Target, an ArsR-family DNA-binding transcriptional regulator from the Terrabacteria group: MRYACDVEALAALADPVRRELVGLLARRGELAAGELAARFPVSRPAISRHLRVLREAGLVTARAEGKRRLYALDPAPLREIDDWLEPYRDLWARRLDALDTEIARGRRARRTGDDA

Starting design, an 88-residue minibinder: NDDDEEEEEEEEEEEEEVEEENEEAVKKFKARTARINKKFAKVIAFAKEVIENGSGEDAAALLAFVEAAKHSLTMQFIRALRQFLDAQ

The two are predicted to dock like this:
Amino acid sequence: MRYACDVEALAALADPVRRELVGLLARRGELAAGELAARFPVSRPAISRHLRVLREAGLVTARAEGKRRLYALDPAPLREIDDWLEPYRDLWARRLDALDTEIARGRRARRTGDDA
Amino acid sequence: NDDDEEEEEEEEEEEEEVEEENEEAVKKFKARTARINKKFAKVIAFAKEVIENGSGEDAAALLAFVEAAKHSLTMQFIRALRQFLDAQ
Repeated sequence: MRYACDVEALAALADPVRRELVGLLARRGELAAGELAARFPVSRPAISRHLRVLREAGLVTARAEGKRRLYALDPAPLREIDDWLEPYRDLWARRLDALDTEIARGRRARRTGDDA
Repeated sequence: NDDDEEEEEEEEEEEEEVEEENEEAVKKFKARTARINKKFAKVIAFAKEVIENGSGEDAAALLAFVEAAKHSLTMQFIRALRQFLDAQ
């Protein structure tokens, strides 16, 4: 009777740097914070803060290897979150489609309507 | 003209090994992530325009749609990430 939904992961992944971090870990496997930081135009402390948010959201684990800490993506909580989101996907997809339509209409109107 | 997609044929040959499947999964994940990120950029640019140029009432409704779109895109990213990890 236990649920493993974790809205913290949804909030954590709305951030573009954190999406890139988890994508990199998914493709490369375990990486140290320094290896991750080298790929971003942000400071080493900022990368550490992002990793902490991801770890607190249950998306990332860390293990010690000598003097450094290696980070990896944790797939089990991710599967549970993805399953929990399924009943809502169609509703939110329709809202995205509606906004896409508004963006296209506004760009077209701005290109032609400004001179009228 | 009803045979628009005769791709019902199963894959005829399974010549490739697990390495080709991993390359396919990486390609799918990268392509899907790129499309998601492009849509995020469009949504954020639209939100900036609404903040700069919108009226009060219309702007509030449009910004609520912006937040809903960001949630939808995050949900799509989570699905793409799960599917990639399941293919590993």

The binder's second and third helices lie against a mostly helical site on the target. It includes a nonpolar patch around L13, V22 and L78, an acidic cluster of D82, D83 and E86, and a helical stretch from W92 to R110. All structures and effects here are predicted, and none is measured. Mutations are in the binder, and each design is compared with the template, the best design so far.

## Design 1

Q: Binder K30 lies against target R27, and binder T74 against target L10 and L13. Does K30R/T74I weaken predicted binding?

A: No, it is predicted to strengthen it, and this design becomes the template. R30 still sits beside a like charge, while I74 adds target A14 to its contacts. Replacing a hydroxyl with hydrocarbon probably suits this nonpolar patch, though neither mutation is tested alone.

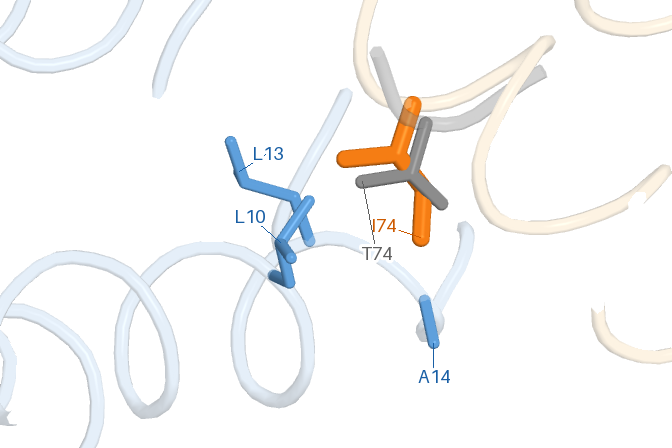
T74I beside target L10, L13 and A14, with the old side chain gray, the new one orange and target residues blue. The close-ups each come from a single predicted structure, whose polar contacts are dashed; the text counts only contacts that most of the models share.

## Design 2

Q: Binder F65 rests on target R95, and binder H71 on target W92. How does F65R/H71F alter recognition?

A: Predicted recognition worsens sharply, with no reliable placement of the binder. An arginine at 65 might be repelled by target R95, but H71F could also contribute.

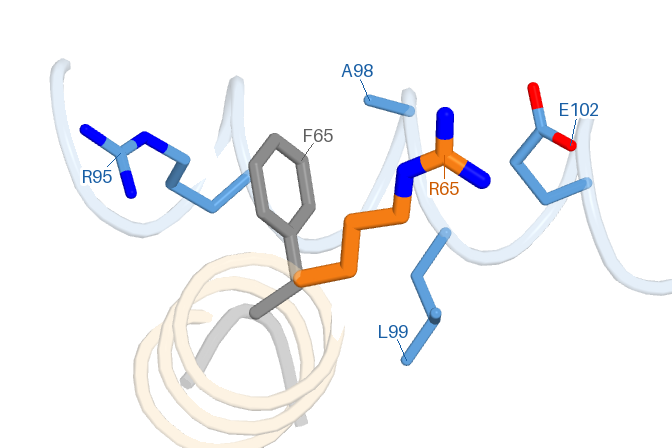
F65R overlaid on the template's pose, near target R95, A98, L99 and E102.

## Design 3

Q: Does F65D, replacing the ring that meets target R95, gain or lose predicted affinity?

A: It loses a great deal, and no dependable complex emerges. Although aspartate could in principle pair with arginine, this position seems to need nonpolar packing more than an opposite charge.

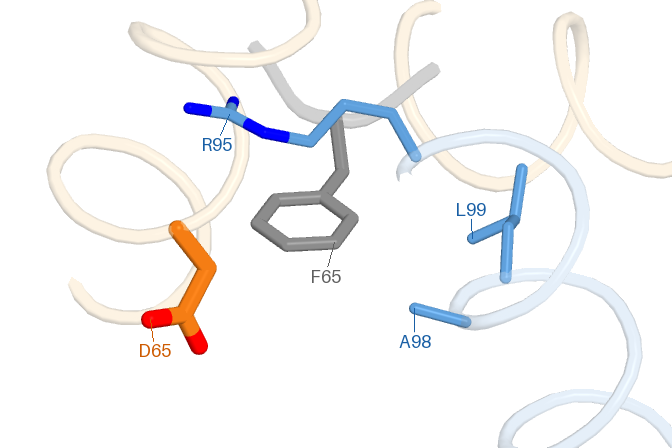
F65D overlaid on the template's pose, near target R95, A98 and L99.

## Design 4

Q: Binder K42 only grazes target I103. What should K42Y do to complex formation?

A: Complex formation is predicted to be disfavoured. Y42 also just brushes target I103. Elsewhere, binder F65 gains target L99, while binder H71 and S72 lose target W92 and L96, respectively. The tyrosine's own contacts do not explain the decline.

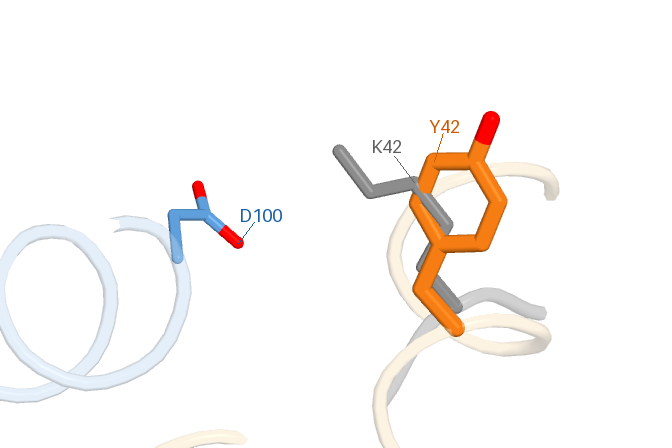
K42Y beside target D100.

## Design 5

Q: Binder F40 covers target A14 and R19, and binder F65 meets target R95. How would the affinity of F40N/F65E compare with the template's?

A: Predicted affinity is far lower, and the binding arrangement is uncertain. Both rings give way to polar groups, probably sacrificing nonpolar packing. The result echoes F65D, but the two mutations' effects cannot be separated.

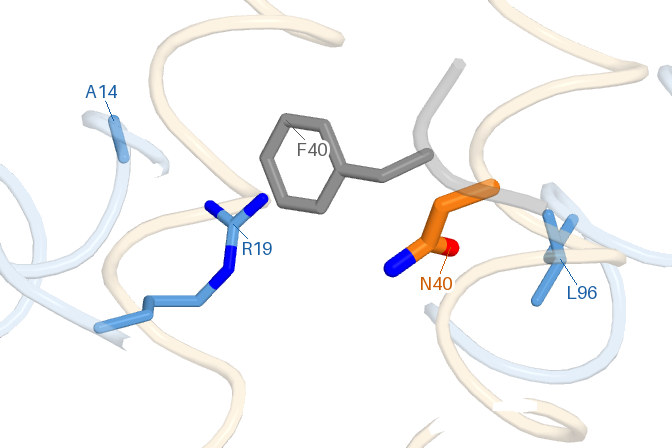
F40N overlaid on the template's pose, near target A14, R19 and L96.

## Design 6

Q: Binder L81 touches target V22 and L78, and binder L85 touches target A26, L73 and P75. True or false: L81A/L85A would outperform the template in modelled binding.

A: False, it falls far behind, with no convincing complex. These leucines sit one helical turn apart, and two methyl groups probably cannot fill the nonpolar space they leave.

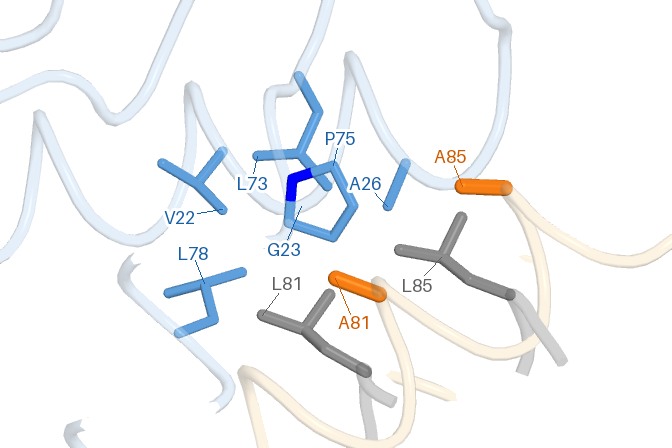
L81A/L85A among target V22, A26, L73, P75 and L78.

## Design 7

Q: Binder V66 lightly touches target L99, and binder F84 lies on target A26 and R27. Does V66D/F84W make a weaker binder in the predictions?

A: Yes, a much weaker one, whose position is unresolved. A carboxylate beside leucine may be costly, or tryptophan may be too large for its place.

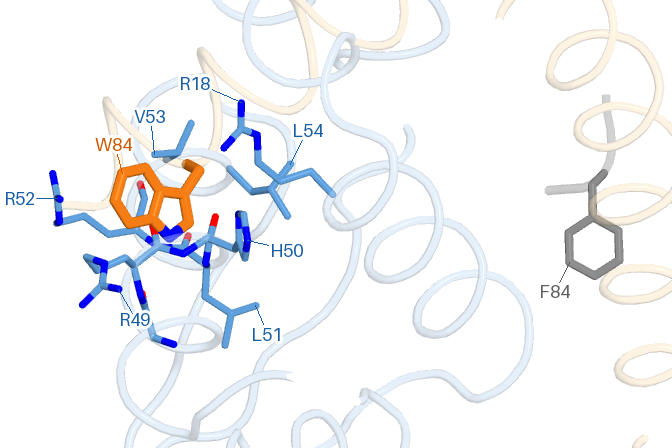
F84W overlaid on the template's pose, with target R18 and S48 through L54.

## Design 8

Q: Binder E23 has no lasting target contact, while binder F65 sits against target R95. What does E23V/F65L do to recognition?

A: Predicted recognition becomes much worse, and the binder finds no reliable position. The contacts offer no clear explanation, and this pair alone cannot show which mutation is responsible.

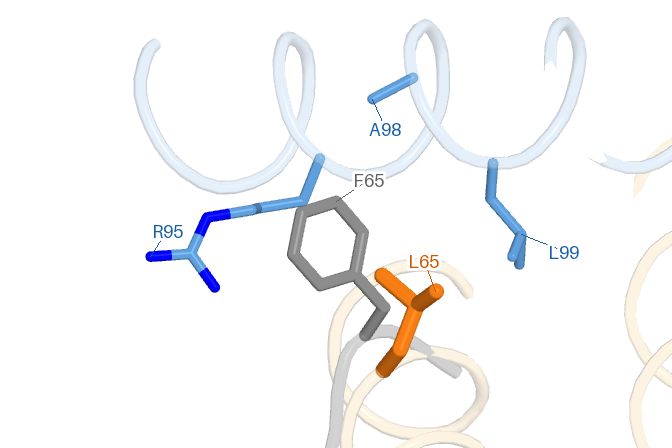
F65L overlaid on the template's pose, near target R95, A98 and L99.

## Design 9

Q: Binder F40 contacts target A14 and R19, and binder F46 contacts target L99 and I103. Is predicted affinity gained or lost with F40L/F46L?

A: Much of it is lost, and no trustworthy complex forms. Leucine keeps both positions nonpolar, so reach or shape probably matters at one or both.

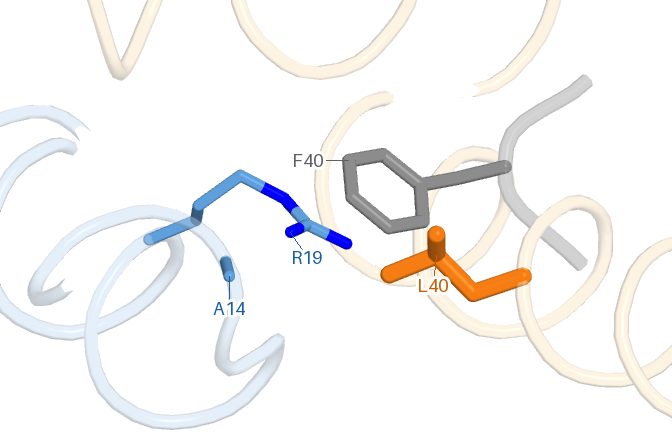
F40L overlaid on the template's pose, near target A14 and R19.

## Design 10

Q: Binder V43 meets target L99, and binder L73 meets target L96. What is the outlook for complex formation with V43A/L73R?

A: It is predicted to be strongly disfavoured, leaving the binder's placement in doubt. Alanine removes packing surface and arginine brings charge to a leucine contact; either could loosen the hold on this target helix.

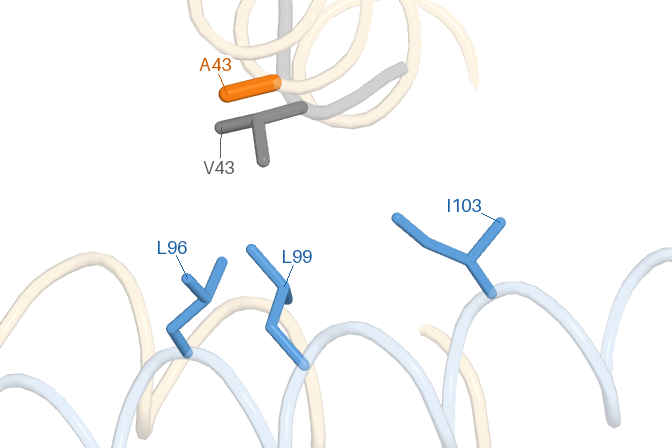
V43A overlaid on the template's pose, near target L96, L99 and I103.

## Design 11

Q: Imagine changing only the binder's ring against target R95, with F65L. How would affinity compare?

A: Predicted affinity is higher, and this design becomes the template, keeping K30R/T74I. L65 retains target R95 and adds A98 and L99, while binder L62 now meets target E102. A compact, branched side chain seems to nestle better along this helix. The comparison also implicates E23V in design 8, perhaps through an effect on the binder's own structure.

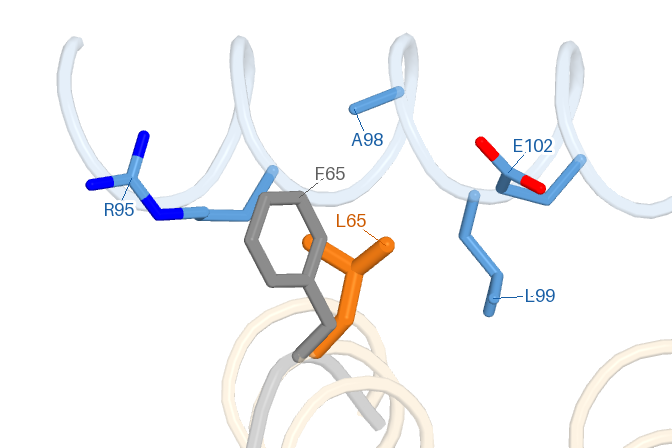
F65L beside target R95, A98, L99 and E102.

## Design 12

Q: Binder F77 lies against target L13 and R19. True or false: F77E would beat the template in predicted binding.

A: False, it does far worse and has no well-defined docking position. As at position 65, an acid near an arginine does not replace a ring, probably because it gives up nonpolar packing and is costly to bury.

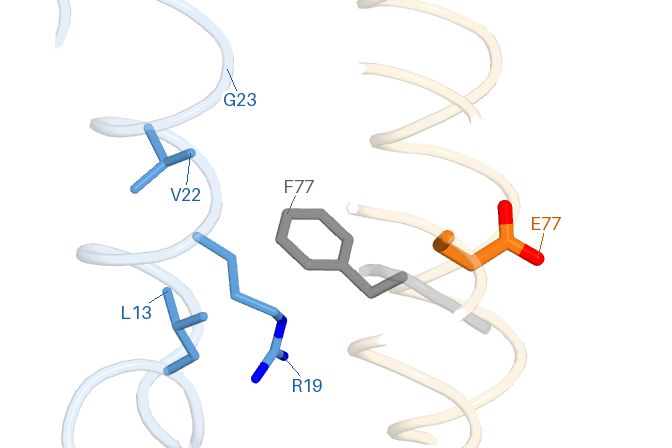
F77E near target L13, R19, V22 and G23.

## Design 13

Q: Binder K39 makes no persistent target contact, and binder S72 touches target W92 and L96. Is K39N/S72V expected to bind more weakly?

A: Yes, weaker binding is predicted. N39 remains out of steady contact and V72 keeps both partners, but binder A69 loses target L96. Valine's branching may nudge the helices apart, although K39N could also matter.

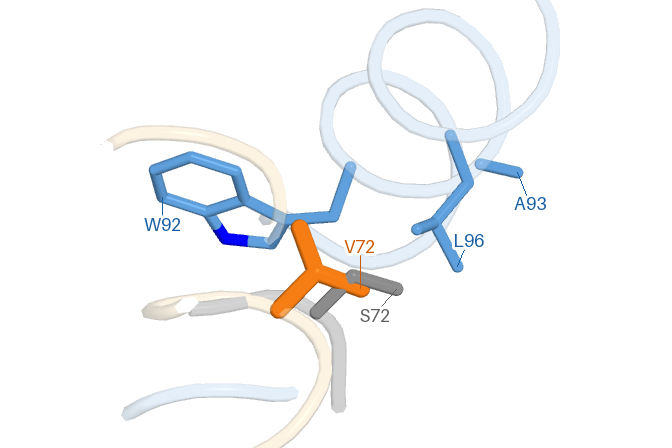
S72V beside target W92, A93 and L96.

## Design 14

Q: Binder V18 has no consistent contact with the target. How does V18E affect recognition?

A: Predicted recognition deteriorates greatly. E18 makes no lasting contact either, yet the binder shifts and its H71 loses target W92. Direct contacts do not explain this; the added charge may disturb the binder's own packing.

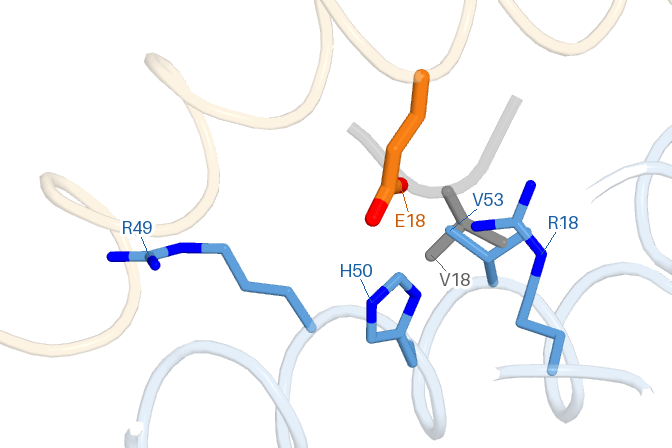
V18E, with the old binder overlaid on the new pose, and target R18, R49, H50 and V53.

## Design 15

Q: Binder N37 hydrogen-bonds to target R19, and binder R79 forms salt bridges with target D82 and E86. Does N37H/R79Y raise or lower predicted affinity?

A: It lowers it greatly. H37 has no steady partner, and Y79 lies against target R89 without the salt bridges. That new packing apparently cannot repay the lost polar interactions, though each mutation's share is unknown.

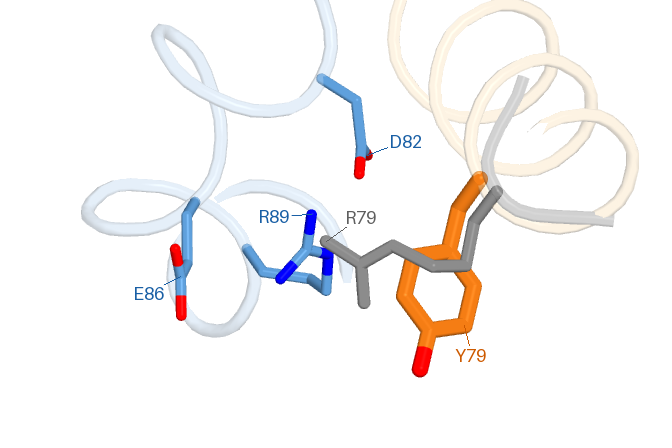
R79Y beside target D82, E86 and R89.

## Design 16

Q: Binder L81 sits against target V22 and L78. What is the forecast for complex formation with L81Y?

A: It is predicted to be heavily disfavoured, with no credible bound arrangement. Tyrosine may be too long, and its hydroxyl too polar, for this spot. Together with L81A/L85A, this suggests a space suited to leucine's size.

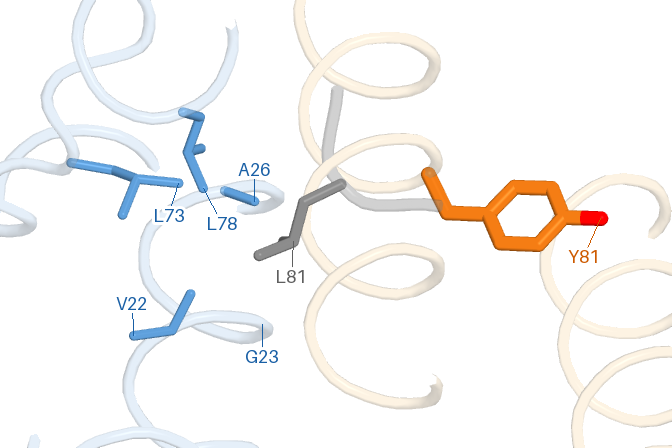
L81Y overlaid on the template's pose, near target V22, A26, L73 and L78.

## Design 17

Q: Binder A69 touches target L96 and L99. How would a design differing only by A69K compare in affinity?

A: Its predicted affinity is far lower, and its placement is unreliable. Alanine probably lets the helices approach closely, leaving little room for a long, charged side chain.

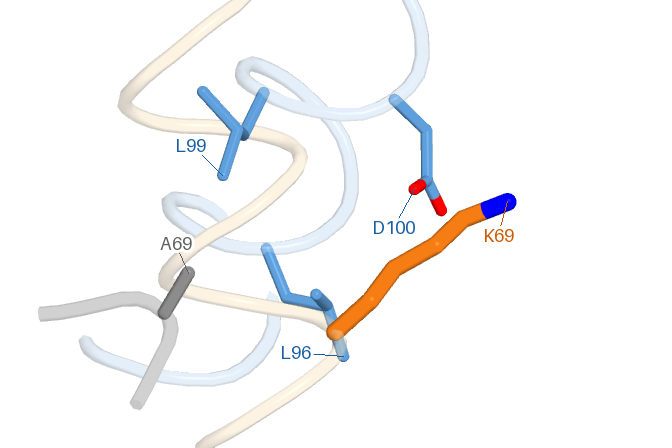
A69K overlaid on the template's pose, near target L96, L99 and D100.

## Design 18

Q: Binder F40 rests on target A14 and R19, and binder H71 on target L10 and W92. True or false: F40M/H71M would surpass the template in computed binding.

A: False, the two roughly tie, and the template stays. M40 keeps target R19 but loses A14, and M71 keeps both partners. Elsewhere, binder E49 loses its salt bridge to target R110. Flexible methionine seems able to supply much of the same packing.

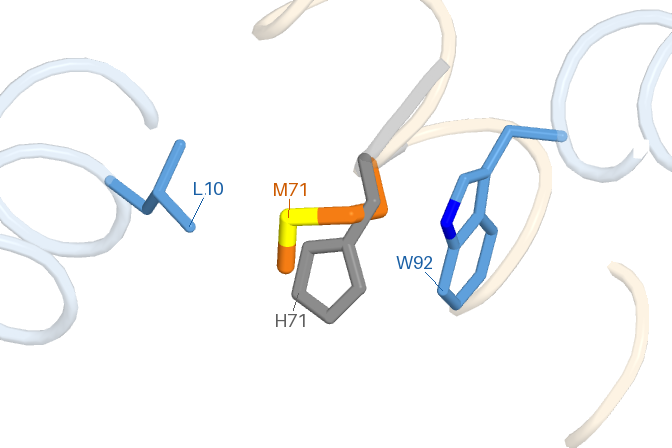
H71M beside target L10 and W92.

## What this target wants

The best design is design 11, carrying K30R/F65L/T74I. It is predicted to bind far better than the starting design, with a confidently modelled interface.

Final sequence: NDDDEEEEEEEEEEEEEVEEENEEAVKKFRARTARINKKFAKVIAFAKEVIENGSGEDAAALLALVEAAKHSLIMQFIRALRQFLDAQ

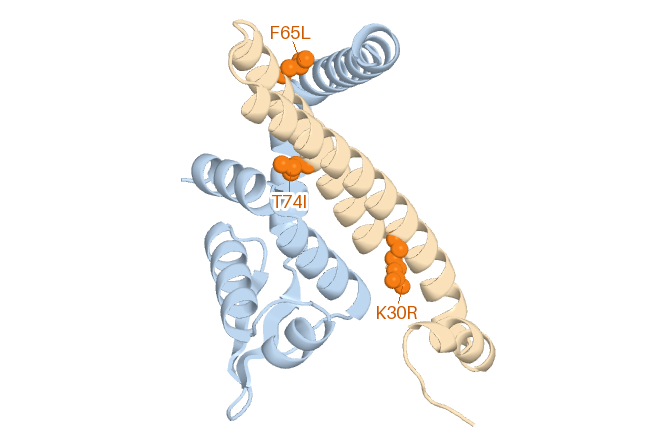
The final complex, target pale blue and binder pale orange, with side chains that differ from the start as orange spheres.

The predictions favor well-fitted nonpolar side chains along the binder's third helix: I74 against target L10, L13 and A14, F77 against target L13 and R19, and L81 and L85 over the patch around target V22, A26 and L78. Along the target's W92 to R110 stretch, they favor leucine at binder position 65 and a small residue at 69. Binder V43, F46, S72 and L73 also pack there and are worth keeping, though they are changed only in pairs with other mutations.

Polar partners complete the modelled interface. Binder R79 and R82 face the target's acidic cluster, and binder N37 hydrogen-bonds to target R19. Binder positions 40 and 71 tolerate methionine together, so neither strictly needs a ring.

The predictions argue against charge at binder positions 65, 69 and 77, even where an opposite charge is nearby, and against tyrosine at 42 or 81. They also favor keeping binder V18 and E23, since residues without steady target contacts can still shape the predicted complex.